The binder covers a patch of strands and neighbouring loops on a VOC family protein from Serratia fonticola. It is a nanobody of 121 residues, reaching this surface with its three variable loops (CDR1, CDR2 and CDR3) and part of its framework.

Target: MMTTPAASFQSSSFVIAVRDLKTSSAYFSDVLGFDLAWPEGMGWQLATRGCVRIMLGHSPDAMSPAETGDHNYFAYLYVDDTQTLYDEFVSKGAIILAPPR

Starting nanobody: QVQLVETGGGSVQAGDSLTLSCAASERIDSFLMMGWYRQVPGKEREPVAALNQLAEKINYADSVEGRFTISRDNAKNTMYLRMSSLKPEDTAVYYCAALRLRGGARAYTYWGQGTQVTVSS

Co-folded model of the target and the binder:
Amino acid sequence: MMTTPAASFQSSSFVIAVRDLKTSSAYFSDVLGFDLAWPEGMGWQLATRGCVRIMLGHSPDAMSPAETGDHNYFAYLYVDDTQTLYDEFVSKGAIILAPPR
Amino acid sequence: QVQLVETGGGSVQAGDSLTLSCAASERIDSFLMMGWYRQVPGKEREPVAALNQLAEKINYADSVEGRFTISRDNAKNTMYLRMSSLKPEDTAVYYCAALRLRGGARAYTYWGQGTQVTVSS
């Protein structure tokens, strides 16, 4: 029995530039609770948590988000319990722009 | 389970060349990243060379830039580290590492068992 094949996307990753890979990787792991999948290396890191994958590229000359204007975020993530995640982030020292309603 | 096996280590004199091989049990072009690390007893493992296959970018540690070259042969499922102008400071156990993406946003890093390189002055 055969079906008509169709390709589908399997997953995605966000790719962002960071000015200091070591510092940003530590923030993702220690504050945001991501696992770092690549041993400390030169140029690249992959941070994962649940279904989220973020590739960090070391780019010391990258423009900061504040220098890029109003729409300076890279992702919108759905989470099953925003209050629980918020409480975790606050407890670990995350930078919060706006608390949940 | 992915297996990585390093070969090609040994004892050489300062100024000599060696080529290390990392044979993989699966296609090496399926890994997102591959690289070489080294460790001197009593110190942390340090990166030597890394290949990001998605970005097609290679990075080297400053201490080996210009002397070491990472490469691969997909037909042989093998990554290489050509080391030239070796110095006593290059003495270490060399490990290969490979990062593979899995479903559900998971990622796993696999390590070889290591191969010793000893450089005498």

All structures and binding outcomes here come from computation, and none from experiment. Numbering runs sequentially along each chain, without an antibody scheme. Every swap is in the nanobody, and each mutant is built on and compared with the best design so far.

## Mutant 1

Q: What do G35S, N59H, A105L and T109S do?

A: The mutant ranks far lower, with no reliable pose. In the starting design, CDR3's A105 nestles against target C51, V52 and R53. Leucine might crowd that spot, though any of the swaps could be responsible.

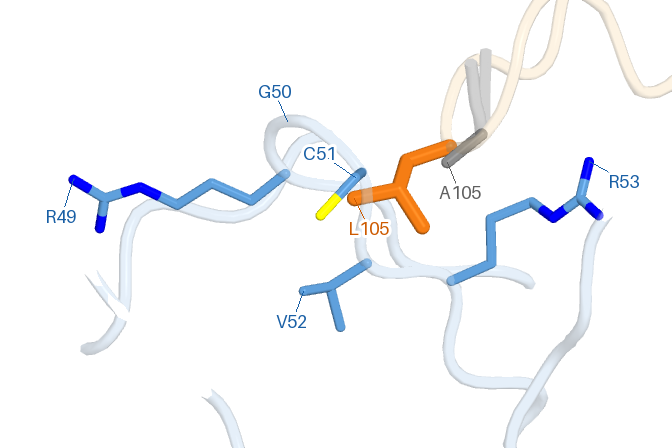
A105L, overlaid on the earlier pose near target C51, V52 and R53, with the old side chain gray, the new one orange and target residues blue. The close-ups each come from a single predicted structure, whose polar contacts are dashed; the description keeps to bonds found in a majority of the models.

## Mutant 2

Q: How about N59S, L101I, A105G and T109S?

A: This ranks lower. The original residues touch target M42, R53 and W38, among others, but the mutant's placement is too uncertain to show what changes.

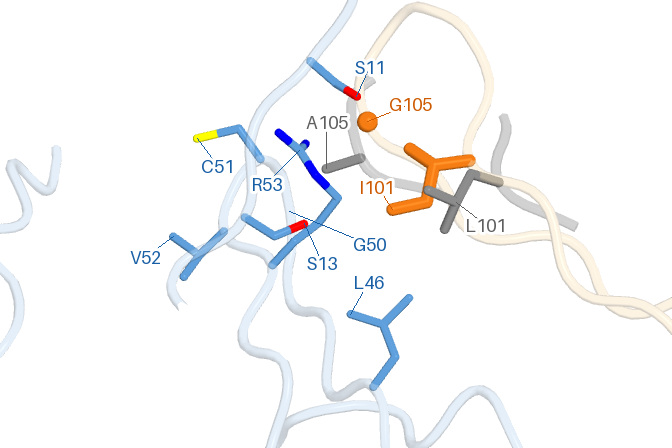
A105G and L101I beside target L46, C51, V52 and R53.

## Mutant 3

Q: What follows from L32Q, L101G, R102Q and T109V?

A: Predicted binding falls, and no dependable pose emerges. CDR1's L32 originally leans on target M55, and CDR3's L101 on target R53. Replacing both leucines removes nonpolar surface, which may contribute.

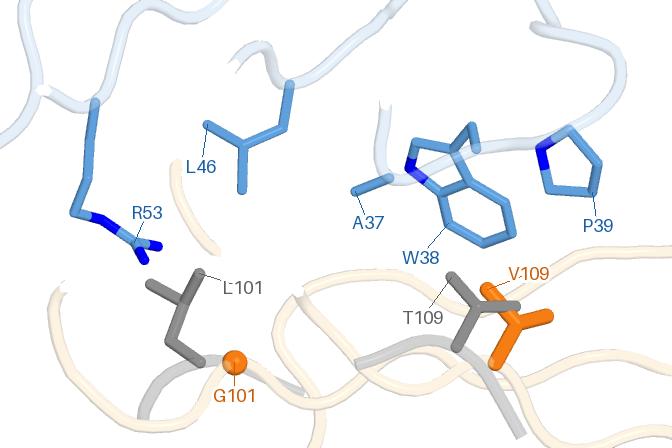
T109V and L101G near target A37, W38, P39 and R53.

## Mutant 4

Q: And M33L, I58F, L101P and A105G?

A: The modelled interaction gets stronger, making this the best design so far. L33 keeps methionine's contacts with target W38 and W44, and P101 still meets target R53. G105 only skims the target, and position 58 makes no lasting contact. Proline and glycine may reshape CDR3 favorably, but no swap is isolated.

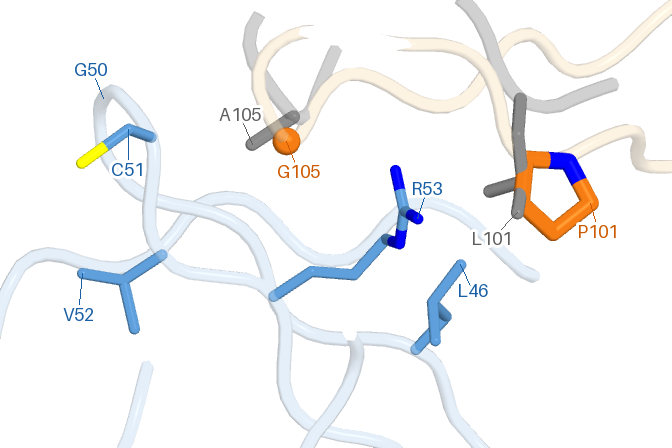
A105G and L101P beside target C51, V52 and R53.

## Mutant 5

Q: What happens with L33F, G35D, N52V and G105L?

A: The mutant ranks far lower and cannot be placed with confidence. Before the swaps, L33, G35 and N52 all lie against or near target W38 or W44. Extra bulk or a buried charge could disturb that tryptophan-rich surface.

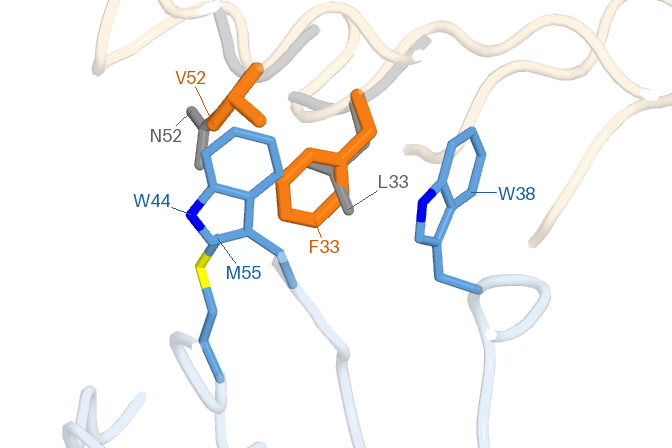
L33F and N52V, overlaid on the earlier pose near target W38, W44 and M55.

## Mutant 6

Q: What do R100L and G103S bring?

A: They are predicted to boost binding, and both are carried forward. The contacts don't explain why. Neither new CDR3 residue steadily touches the target: G103's faint brush with target Q10 and S11 disappears, as does P101's contact with target R53.

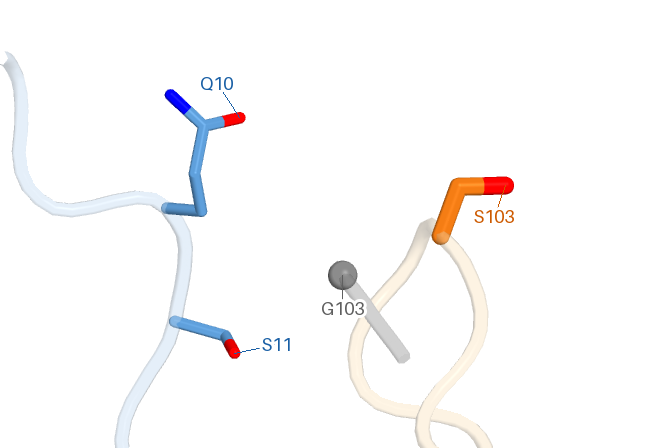
G103S near target Q10 and S11.

## Mutant 7

Q: How do L33P, G35Y, A98R and T109S fare?

A: The modelled interaction gets much weaker, with no trustworthy pose. All these positions previously touch or graze target W38. Proline may distort CDR1, while tyrosine and arginine need far more room than the residues they replace.

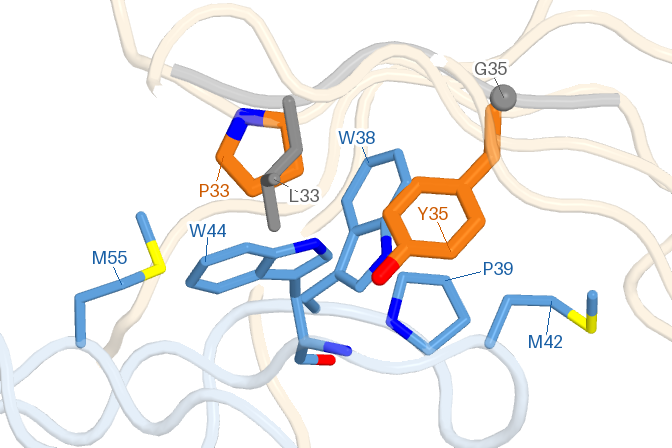
L33P and G35Y, overlaid on the earlier pose near target W38, W44 and M55.

## Mutant 8

Q: What about G105Y with T109R?

A: This pair ranks far lower and leaves the pose unresolved. G105 lies close to target T48 and R53, while T109 rests on target W38 and P39 and hydrogen-bonds to the target's A37 backbone. Either site may be too tight for a large replacement.

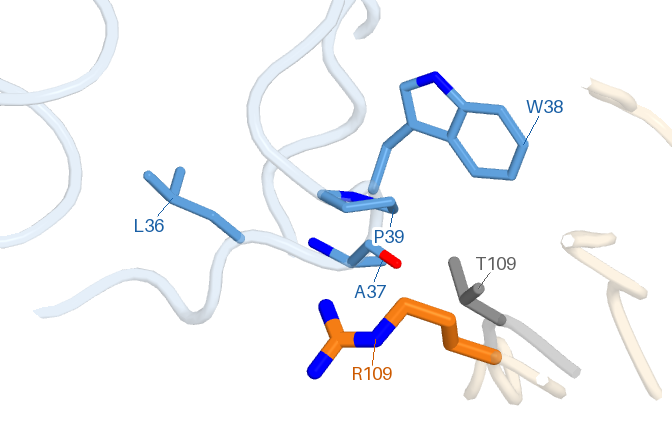
T109R beside target A37, W38 and P39.

## Mutant 9

Q: Where do L32Q, L33I, N59V and T109V lead?

A: To a lower rank. Much of the interface persists: I33 keeps leucine's partners, Q32 meets target M55, and V59 extends from target M42 to G43 and W44. V109 cannot make threonine's hydrogen bond, and binder A55 leaves target W44, but no single cause stands out.

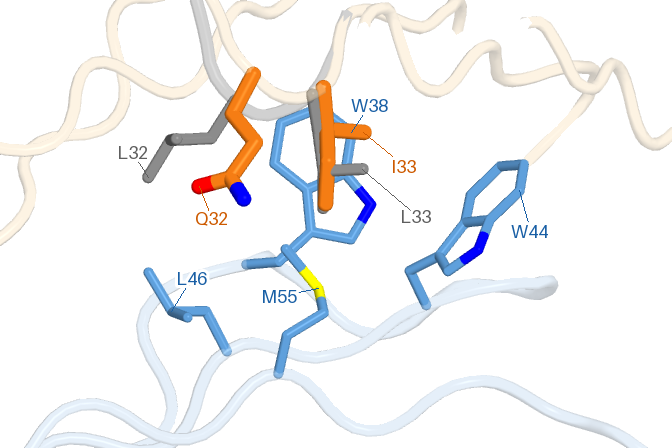
L33I and L32Q near target W38, W44, L46 and M55.

## Mutant 10

Q: What comes of Q53V, L54P, R102G and A107P?

A: The mutant ranks higher and becomes the best design so far. Where A107 only grazes the target, P107 settles against target A37, L46 and T48, plausibly because its nonpolar ring suits that surface. V53 and P54 make no steady contact, and G102 stays marginal. The backbone hydrogen bond to target R53 shifts from binder R106 to P101, while binder A50 and N59 reach target W44 as A55 leaves it.

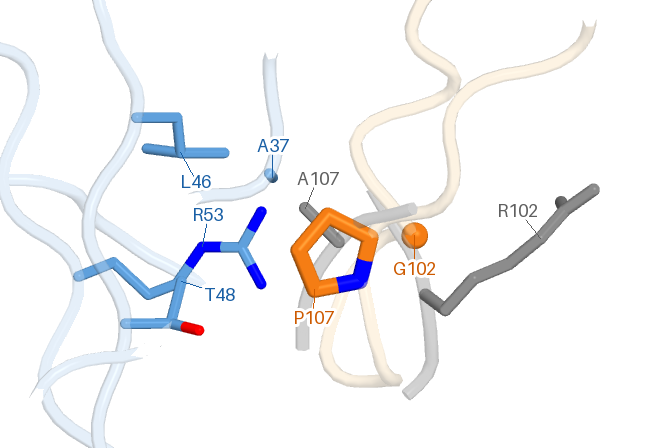
A107P and R102G near target A37, L46, T48 and R53.

## Mutant 11

Q: What is the effect of N52K, K57M, P101Q and S103Q?

A: They are predicted to diminish binding. K52 and M57 stay on target W44, and Q101 hydrogen-bonds to target S11 and R53. However, position 103 loses the contact it has by now made with target Q10, and P107 loses target A37. The added polar contact may not offset those losses.

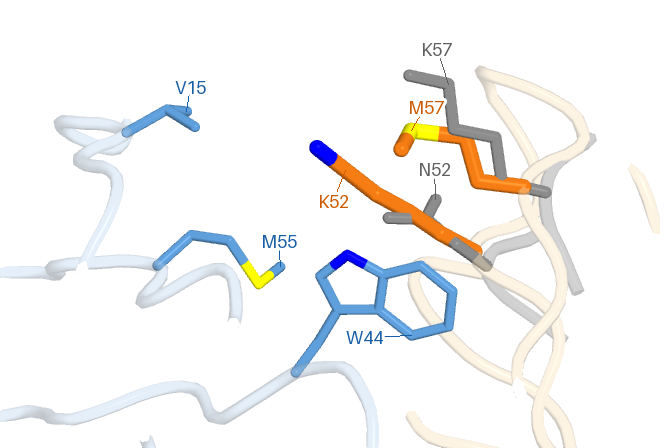
N52K and K57M near target W44 and M55.

## Mutant 12

Q: How does the design respond to F58Y and A97F?

A: It ranks far lower, without a credible pose. F58 only brushes target W44, whereas the small A97 sits directly against target W38. A phenyl ring crowding W38 seems the likelier cause, though neither swap is tested alone.

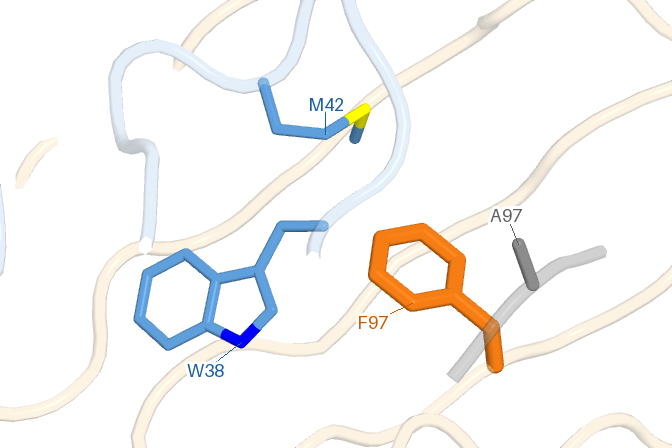
A97F beside target W38 and M42.

## Mutant 13

Q: What do E56N, P101I, G104D and T109V change?

A: The modelled interaction gets stronger, and these swaps are kept. I101 trades a backbone hydrogen bond for side-chain contact with target R53. V109 stays on target W38 and P39 without threonine's hydrogen bond, so that bond appears dispensable. N56 and D104 have no steady partners. Amid other gains and losses, binder L32 gains target L46 and binder Y37 gains target W38, suggesting a snugger nonpolar fit.

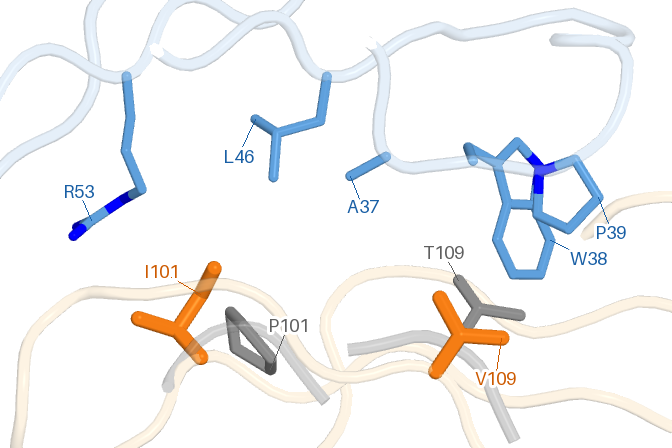
T109V and P101I near target W38, P39 and R53.

## Mutant 14

Q: What about L51M, N59W, G105D and P107A?

A: Predicted binding is essentially unchanged, so the best design so far stays. W59 adds target M42, M51 remains peripheral, and D105 keeps glycine's backbone hydrogen bond to target R53. A107 loosens proline's contacts, and binder Y37 and V109 lose target W38. Gains and losses may cancel.

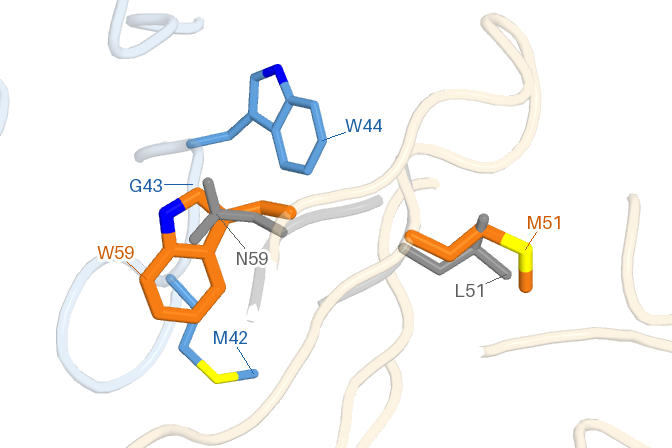
N59W and L51M near target M42, G43 and W44.

## Mutant 15

Q: How do L32W, G35S, K57T and N59S turn out?

A: The modelled interaction gets much weaker. W32 keeps target M55 and exchanges target L46 for S13, while S35 presses on target W38 and binder Y37 loses it. T57, S59 and binder A50 all come away from target W44. Uncovering that ring probably costs binding in the model.

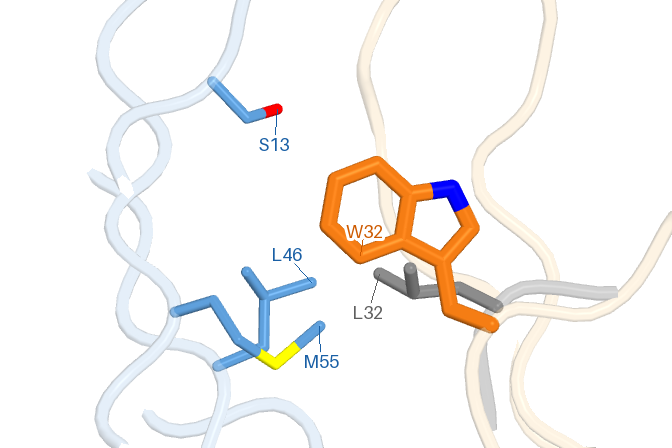
L32W among target S13, L46 and M55.

## Mutant 16

Q: What results from F58L, A97I, L99Y and G105D?

A: The mutant ranks far lower. D105 forms a salt bridge with target R53, and Y99 keeps leucine's partners, target A37, W38 and L46. But L58 drifts from target W44, I97 loses target W38, and binder Y37 loses both W38 and its hydrogen bond to the target's P39 backbone. Larger residues at 97 and 99 may disturb the fit there.

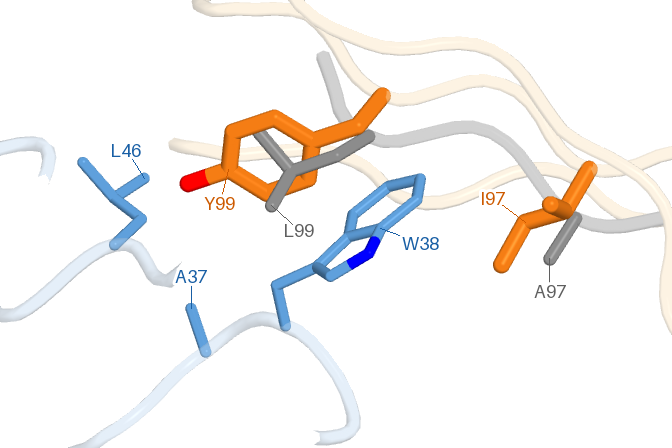
L99Y and A97I near target A37, W38 and L46.

## Mutant 17

Q: And F58V, N59S, L99R and I101R?

A: They are predicted to diminish binding sharply, and the pose becomes uncertain. Arginine would put a charge where L99 meets target W38 and L46, and another beside the positive target R53. Both are plausible penalties, as is shortening N59 beside target W44.

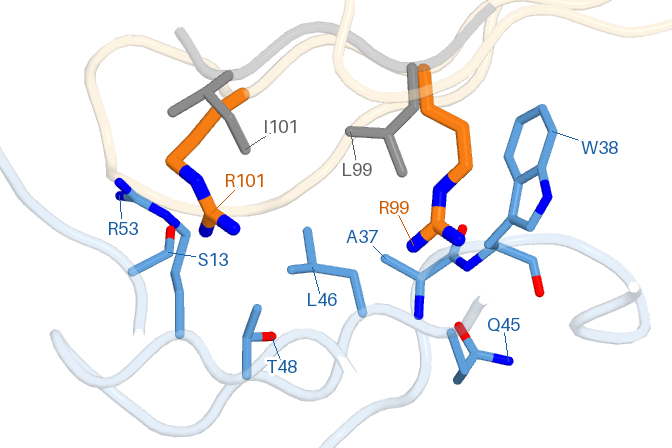
L99R and I101R, overlaid on the earlier pose near target W38, L46 and R53.

## What this target wants

The overall best is mutant 13, which also carries swaps from mutants 4, 6 and 10. It ranks far higher than the start, with a confidently predicted interface.

Final nanobody: QVQLVETGGGSVQAGDSLTLSCAASERIDSFLLMGWYRQVPGKEREPVAALNVPANKFNYADSVEGRFTISRDNAKNTMYLRMSSLKPEDTAVYYCAALLIGSDGRPYVYWGQGTQVTVSS

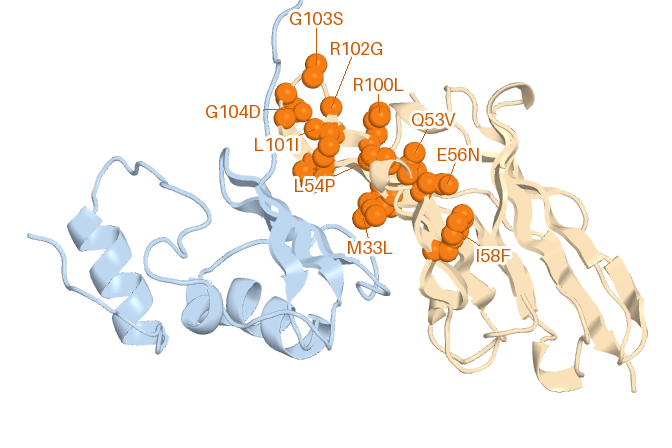
The final complex, with the target pale blue, the nanobody pale orange and side chains that differ from the start as orange spheres.

The predictions favor close, largely nonpolar cover for target W38 and W44. Around W38, that means leucine at binder 33 and 99, alanine at 97, and valine or threonine at 109. Framework Y37 adds an aromatic ring and a hydrogen bond to the target's P39 backbone, with binder W111 also against P39. Target W44 accepts mixed company from binder L33, A50, N52, K57 and N59.

Nearby, the predictions favor binder L32 against target L46 and M55, and P107 against target A37, L46 and T48. Target R53 is served by the nonpolar side chain of binder I101 and the backbone of G105, where aspartate also appears tolerable.

Since swaps come in groups, the warnings are inferences. The predictions disfavor replacing binder G35, enlarging A97, putting bulky hydrophobic residues at 105, and placing arginine at 99, 101 or 109. Extra polar contacts do not appear to compensate for a looser fit around the target's tryptophans.